Fitting a minibinder to a strand edge and its flanking helices on a histidine phosphatase

An exposed β-strand edge poses a double chemical problem. Its backbone amides and carbonyls need hydrogen-bond partners, while the surrounding side chains, some greasy and some charged, each need a suitable neighbor. Here the site belongs to a histidine phosphatase family protein from Actinomycetes, possibly one domain of it, and the binder has 66 residues.

Target sequence: MQDLYVVTHPHAEHTAQDVVGGWHNSVLTPAGRRDAGLIAEALKRRRTGTSRAVRITSSDLERCTETSTIIARTLDAPATADTRLREISFGEAEGRPNSWLAQRQVPAPDNNRLDHRGPVAGAETRRDIAARVHECMRELMDDLDHDHIVVTHGFAHTFV

Starting binder: MNSSSSVFIINFRLEYLKKNGKKIKLPLDQIDILKDGKWKTFEYLYLKDVDDDDELLEVIFELVFN

A model of the two together, with the target as the first chain:
Amino acid sequence: MQDLYVVTHPHAEHTAQDVVGGWHNSVLTPAGRRDAGLIAEALKRRRTGTSRAVRITSSDLERCTETSTIIARTLDAPATADTRLREISFGEAEGRPNSWLAQRQVPAPDNNRLDHRGPVAGAETRRDIAARVHECMRELMDDLDHDHIVVTHGFAHTFV
Amino acid sequence: MNSSSSVFIINFRLEYLKKNGKKIKLPLDQIDILKDGKWKTFEYLYLKDVDDDDELLEVIFELVFN
Repeated sequence: MQDLYVVTHPHAEHTAQDVVGGWHNSVLTPAGRRDAGLIAEALKRRRTGTSRAVRITSSDLERCTETSTIIARTLDAPATADTRLREISFGEAEGRPNSWLAQRQVPAPDNNRLDHRGPVAGAETRRDIAARVHECMRELMDDLDHDHIVVTHGFAHTFV
Repeated sequence: MNSSSSVFIINFRLEYLKKNGKKIKLPLDQIDILKDGKWKTFEYLYLKDVDDDDELLEVIFELVFN
């Protein structure tokens, strides 16, 4: 039986600054680094009594690599980065105020959420991010000799 | 992209039965949410028969990126 842990990074500076994340390379806040320590300890507790070695794979964006580094030190496990685990790209909106994007963003129609790209140049669709994340995850799941910790991003609605 | 001060740990226990094509039964999911320095654990019983890895990946994607 193989364990797969999926972890989202904790609080990052772009959230504190109310700017668009995506591929904007934001670091963890001090509170986020404390929470990464709590995440690492929770994973260590969950792994009590496990014998299979674990590997850590993260998005290469710094908020995820900082998180995976803390986890790796706590678990004494190797960590690597993979660009396929990045957050959805917001293209030219990245690093701009969230209000700038909100003025321009058009909600996805209910019948075509996968291919909705919005009016912002360079942004990804849900289909784009699903394809690259699925490729990465499939490769990890095929490695049956290890358990896996994946450190990535949450695609969460900013508003209700 | 993270909502304010929320972190998810989702643990899947995968029983992989390639040889005889049996459906993968997702075990009891444990979703730990860290908010304001405190853990909340939700037991999330998700009993879904999945036929292959592509269907399983779609379930994982919806839980994490939805």

All structures and outcomes here come from computation, not measurement.

The binder's first strand pairs with the target's strand from Q2 to T8. On one side, its second and third strands meet the target helix running from D35 to R46. On the other, its helix lies against the target's R126 to M141. Mutations are always in the binder, and each mutant is compared with the template, meaning the best design so far.

Grafting L14V+L34G onto the template is predicted to loosen its grip on the target. In the template, first-strand L14 makes a backbone hydrogen bond to the target's Q2 and rests against its M141, while second-strand L34 covers the target's D35 and L38. Both mutations remove nonpolar surface, and glycine also tends to destabilize strands. Either could matter, but the mutant has no reliable pose to inspect.

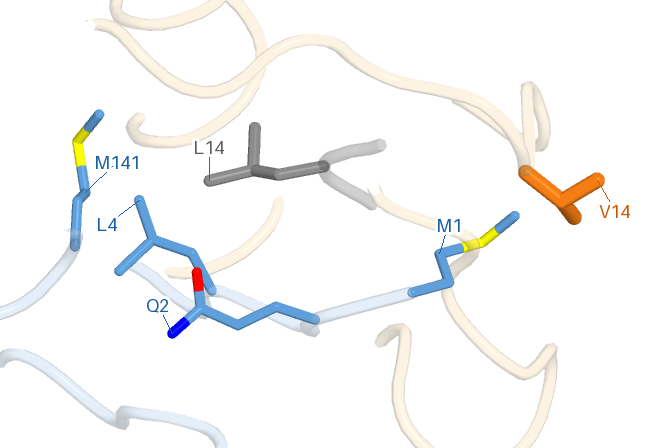
L14V laid onto the earlier design's pose near target M1, Q2, L4 and M141, with the old side chain gray, the new one orange and target residues blue. Each close-up shows one of several predicted models, with close polar atoms joined by dashes; the text counts only contacts that most of the models share.

Next, N11I+D32A versus the template: the mutant is predicted to bind more weakly. The binder's N11, on the first strand, touches the target's Y5 and hydrogen-bonds to its R46, and second-strand D32 forms a salt bridge with that same arginine. The mutant cannot be placed with confidence, but neither new side chain can accept a hydrogen bond, so R46 plausibly goes short of partners.

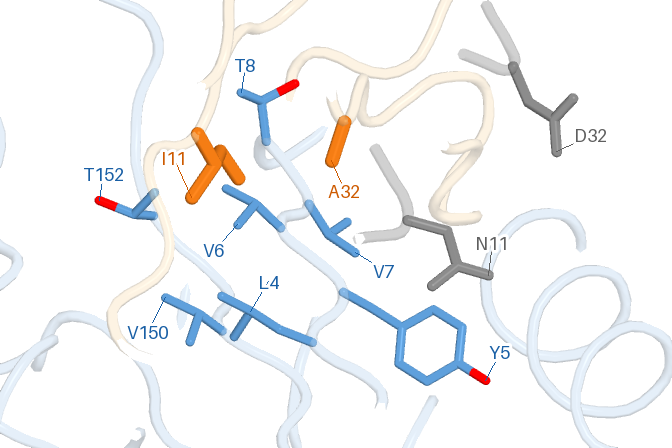
N11I+D32A laid onto the earlier design's pose, with target L4 to T8, V150 and T152.

Should the binder carry N11H+F65I, its predicted affinity falls. Histidine is polar but bulkier than asparagine, and may reach the target's R46 poorly. The binder's F65, just past its helix, lies among the target's I129, V133 and F155, a patch that isoleucine might fill less well. With no dependable pose, both ideas remain guesses.

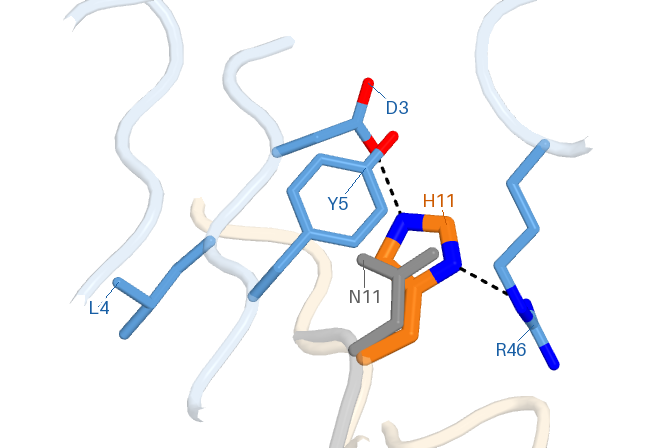
N11H beside target D3, L4, Y5 and R46.

The sequence containing R13Y+I60R is expected to bind more loosely. First-strand R13 touches the target's M1 and pairs with its D3, a salt bridge tyrosine cannot make. I60, on the binder's helix, meets the target's M137, where arginine would bring charge to a nonpolar contact. Both look costly, though the new binding mode is unresolved.

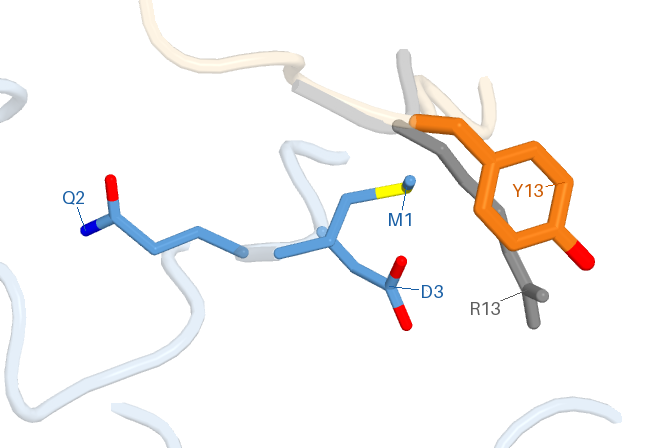
R13Y beside target M1, Q2 and D3.

Adding N11H+E58T to the template weakens its predicted hold. The binder's E58 only grazes the target's H134, so there is little contact to lose, although threonine is a poorer helix former. Again no credible pose emerges. Histidine's return in a losing mutant casts suspicion on it as a partner for the target's Y5 and R46, without isolating it.

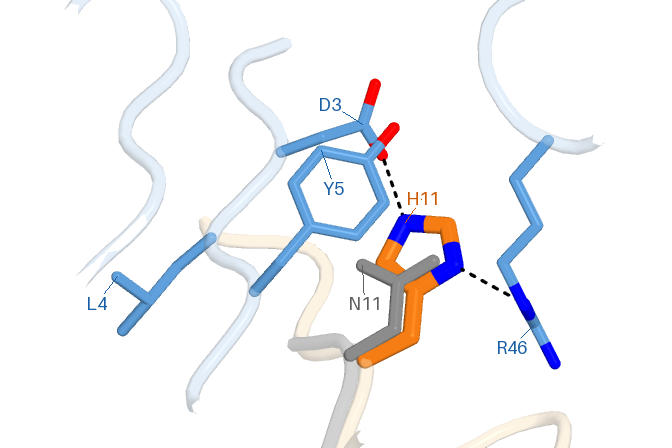
N11H with target D3, L4, Y5 and R46 around it.

For I9V+L57Y versus the template, the prediction is weaker binding. First-strand I9 nestles among the target's V7, I39 and L43, and valine is a carbon shorter. L57, on the binder's helix, fits against the target's H134, M137, R138 and M141. One site may be underfilled and the other crowded, but the mutant's placement is too uncertain to tell.

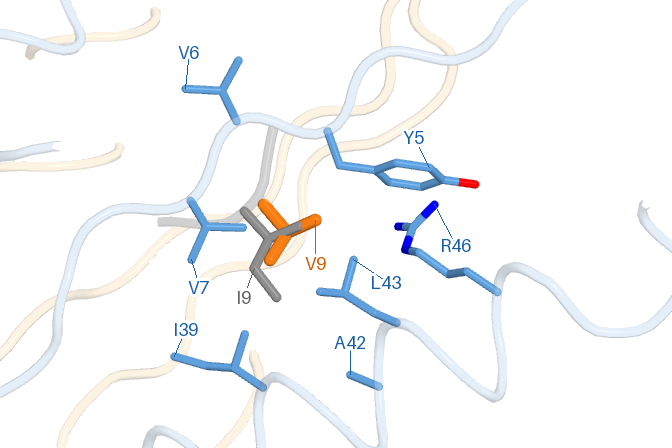
I9V among target Y5, V6, V7, I39, A42, L43 and R46.

Should the binder take V7L+L57F, its computed affinity drops. The binder's V7 sits early in the first strand, against the target's P10 and I39. Leucine is longer and gives up the β-branching that suits strands, while phenylalanine puts a rigid ring in the binder's L57 site. The pose is unreliable, but staying hydrophobic is apparently not enough for this pair.

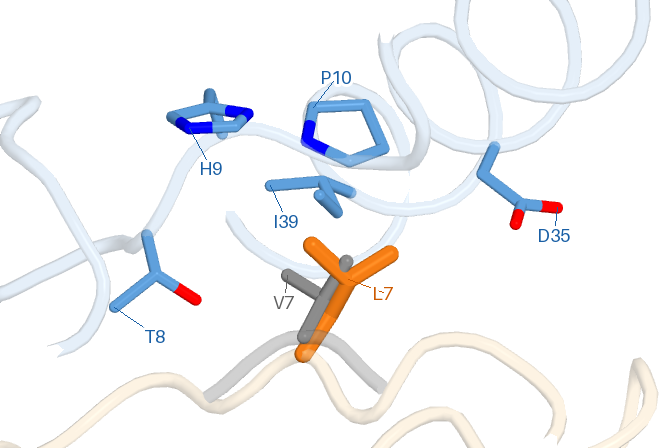
V7L near target T8, H9, P10, D35 and I39.

The sequence with I10F+L57T is also modelled as a looser binder. The binder's I10 contributes backbone hydrogen bonding to the target's V6, which phenylalanine could in principle keep. Threonine is shorter and more polar than leucine, and would probably cover less of the target's M137 and M141. No trustworthy pose separates the two effects, and the starting design remains the template.

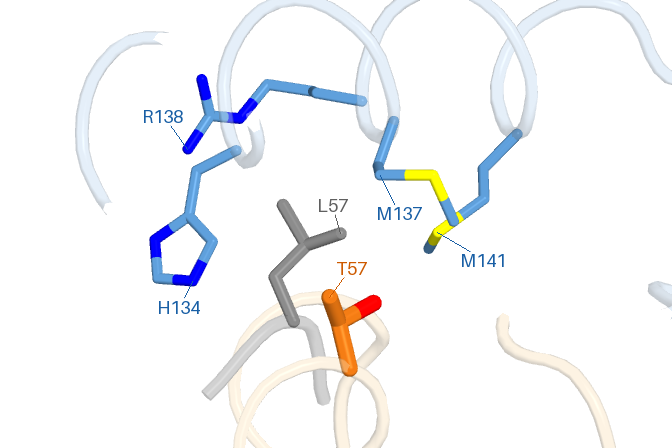
L57T laid onto the earlier design's pose, facing target H134, M137, R138 and M141.

Grafting L14I+Y16R onto the template greatly improves its predicted grip. The binder's I14 keeps the backbone bond to the target's Q2 and the contact with M141, and now reaches L4 as well. In the following loop, Y16 had leaned on the target's L144, whereas R16 just brushes M141 and L144. The binder's N11 also gains a hydrogen bond to the target's D3.

Isoleucine may combine a strand-friendly shape with reach that the earlier valine lacked. Still, these modest contact changes hardly explain so large a gain, and neither mutation can claim it alone. Both go into the template.

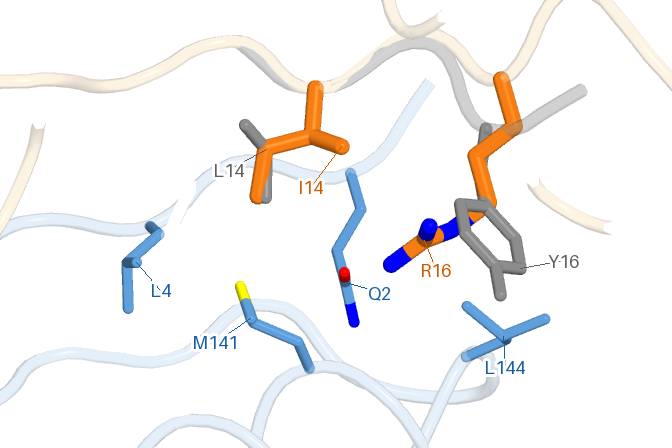
L14I+Y16R with target Q2, L4, M141 and L144.

So, K35E+F65Y versus the new template: the mutant is predicted to bind far more weakly, and it has no convincing pose. The binder's second-strand K35 has no lasting target contact, though reversing its charge could affect the fold. Its F65 is enclosed by the target's I129, V133, T152 and H153, where an added hydroxyl might lack room or a hydrogen-bond partner.

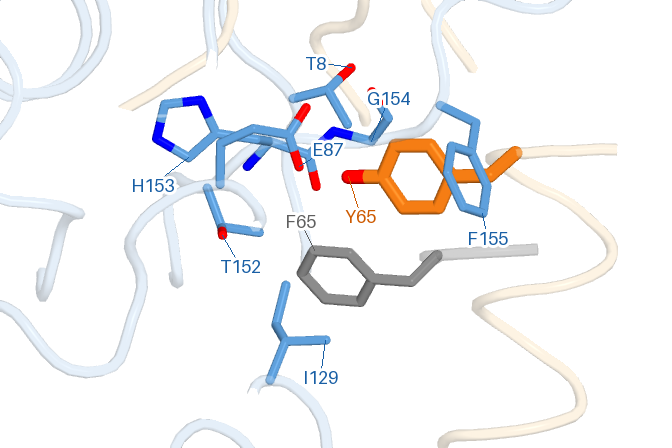
F65Y laid onto the earlier design's pose among target T8, E87, I129 and T152 to F155.

Should the binder carry S5G+I10F, its predicted affinity rises. Glycine, in the opening loop, gives up serine's contact with the target's H11. F10 keeps the backbone pairing with the target's V6 and now also presses against that residue. Elsewhere, the binder's R16 and N66 gain hydrogen bonds to the target's Q2 and R126, respectively. The binder's N11 moves from the target's D3 and Y5 toward R46, and its I14 loses the target's M141.

The ring plausibly adds nonpolar cover beside the paired strands, though glycine may contribute. This also hints that L57T was the trouble in the earlier I10F mutant. Both mutations are kept.

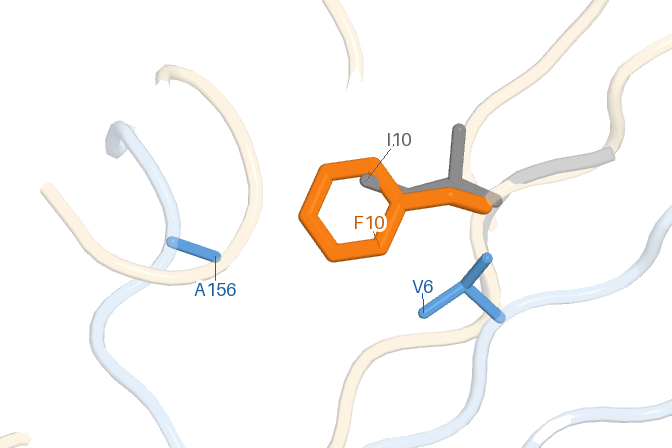
I10F beside target V6 and A156.

The sequence containing V7S+V59D is expected to bind far more loosely. Serine shrinks the binder's nonpolar contact with the target's P10 and I39. The binder's V59 makes no consistent target contact, but aspartate is a poor helix former and could disturb the fold. This is inference, since the mutant cannot be reliably positioned.

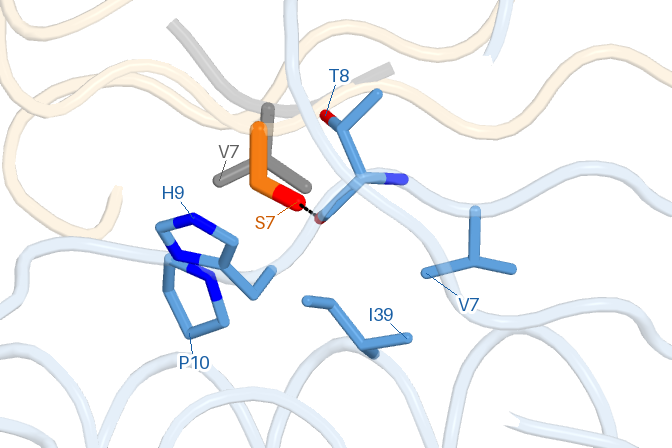
V7S near target V7, T8, H9, P10 and I39.

Putting V7S+N11E into the template sharply loosens its predicted grip. The binder's S7 hydrogen-bonds to the backbone of the target's T8 and still touches P10, but loses I39. E11 forms a salt bridge with the target's R46, yet also lies close to its negatively charged D3. The binder's Q30 and R16 lose their hydrogen bonds to the target's R46 and Q2, respectively. The new polar contacts seem not to repay these losses and the likely repulsion.

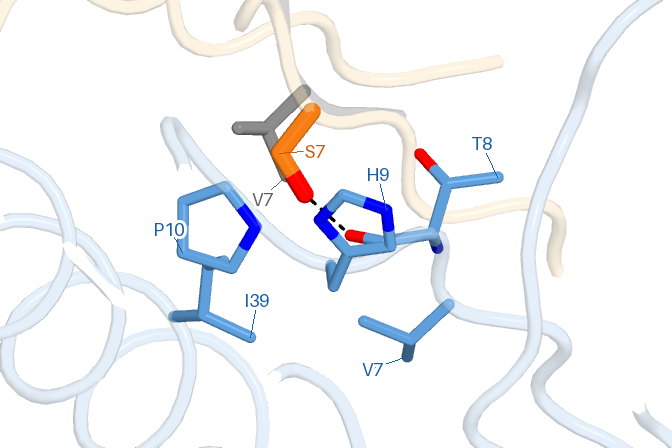
V7S with target V7 to P10 and I39.

Now I31V+D53I versus the template: the mutant is predicted to bind more tightly. On the second strand, V31 gives up isoleucine's contact with the target's F159. On the binder's helix, D53 had touched the target's M141 while sitting near the like charge of D142. I53 removes that pairing and lies against both M141 and R138. The binder's R16 gains a hydrogen bond to the backbone of M141, while its L56 and L57 lose touch with that methionine.

Trading an awkward charge for nonpolar contact is the likelier explanation, but it is not tested alone. Both mutations are carried forward.

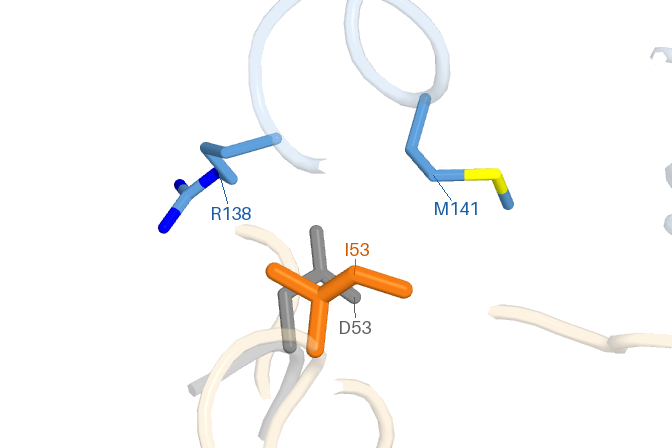
D53I beside target R138 and M141.

Should the binder take L57Y+V64Y, its computed affinity falls steeply. The binder's L57 now meets the target's H134, M137 and R138. Its V64, at the helix end, touches the target's V6 and makes a backbone hydrogen bond with F155. Two large rings may keep the helix from seating, although there is no firm pose to confirm it.

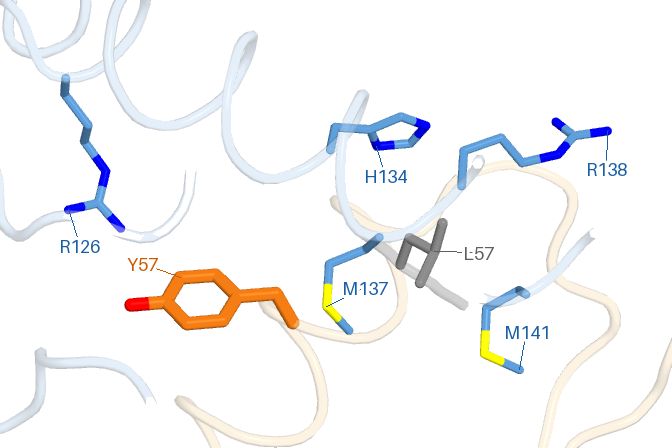
L57Y laid onto the earlier design's pose, with target R126, H134, M137, R138 and M141.

The sequence containing N11E+D52S is modelled as binding far more loosely. The binder's loop position 52 has no stable target contact before or after. E11 again gains the salt bridge to the target's R46 at the price of approaching its D3, and the binder's I9 slips away from the target's L43. Large losses with different partner mutations point toward glutamate, perhaps because a site between opposite charges suits a neutral amide better.

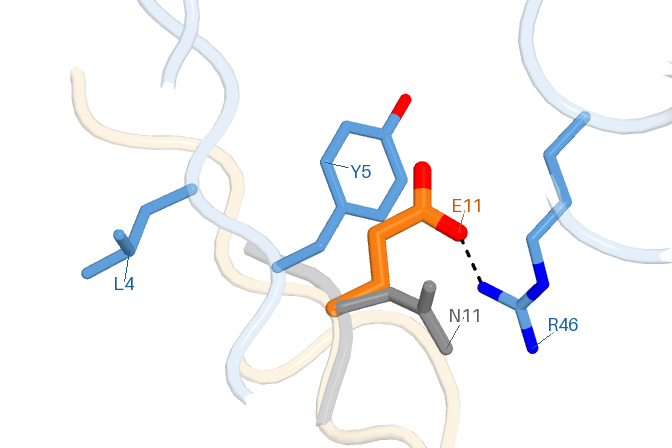
N11E beside target L4, Y5 and R46.

Grafting V7S+E15Q onto the template loosens its predicted grip. As before, the binder's S7 bonds to the backbone of the target's T8 and keeps P10 but not I39. In the loop after the first strand, Q15 loses glutamate's contact with the target's M1. The binder's F8 and F10 pick up contact with the target's A156, apparently too little to compensate. Every V7S mutant fares worse, which suggests valine's nonpolar contact is worth more than serine's hydrogen bond.

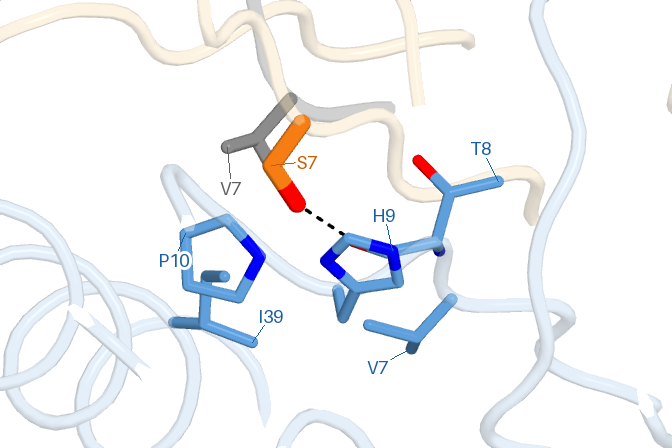
V7S alongside target V7, T8, H9, P10 and I39.

So, D32Y+E58Q versus the template: the mutant is predicted to bind far more weakly. The binder's position 58 skims the target's H134 either way. Y32 touches and hydrogen-bonds to the target's R46, but the salt bridge is gone, and the binder's R13 now sits near that arginine. The binder's I9 and F10 also lose side-chain contact with the target's L43 and V6, respectively. Aspartate may be needed to balance the local positive charge.

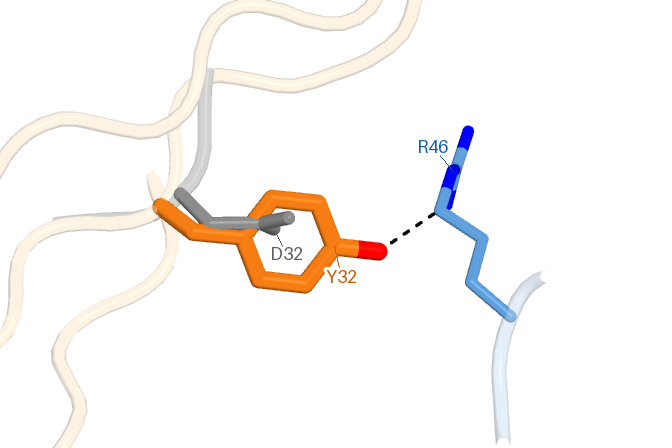
D32Y beside target R46.

The best design overall carries S5G+I10F+L14I+Y16R+I31V+D53I. It is predicted to bind far better than the start, and its interface is modelled with confidence.

Final binder: MNSSGSVFIFNFRIERLKKNGKKIKLPLDQVDILKDGKWKTFEYLYLKDVDDIDELLEVIFELVFN

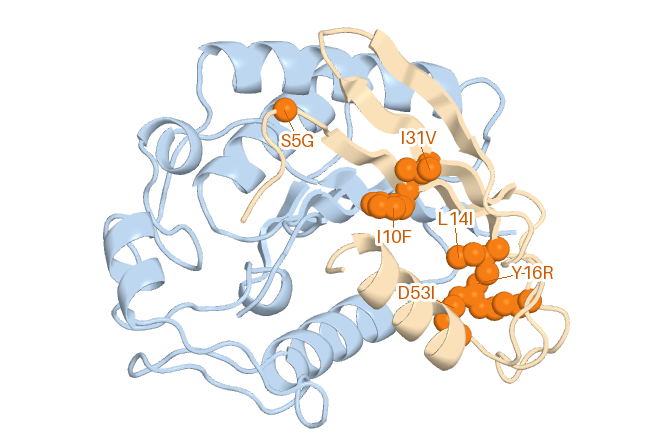
The whole final complex, with the target pale blue, the binder pale orange and side chains that differ from the start as orange spheres.

The predictions favor a binder strand whose positions 8, 10, 12 and 14 pair with the backbone of the target's T8, V6, L4 and Q2. Along it they favor hydrophobic side chains of the right shape: V7 against the target's P10 and I39, I9 against its I39 and L43, F10 over its V6 and I14 at its L4. The binder's L34 and W39 cover the target's L38 nearby.

Around the target's charges, the favored arrangement is neutral N11 and Q30 plus acidic D32 at the target's R46, and basic R13 at its D3. The binder's R16 supplies hydrogen bonds at the strand's end. On the helical side, the binder's I53, L57, F61, V64 and F65 provide nonpolar contact, while its D54 and E62 pair with the target's R138 and R126.

The predictions disfavor serine at binder position 7, an acid at 11, loss of the acid at 32, rings or threonine at 57, and isoleucine or tyrosine at 65. They also lean against an acid at 53, near the target's D142. Because every mutant carries two mutations, each of these preferences is an inference, firmest where it recurs with different partners.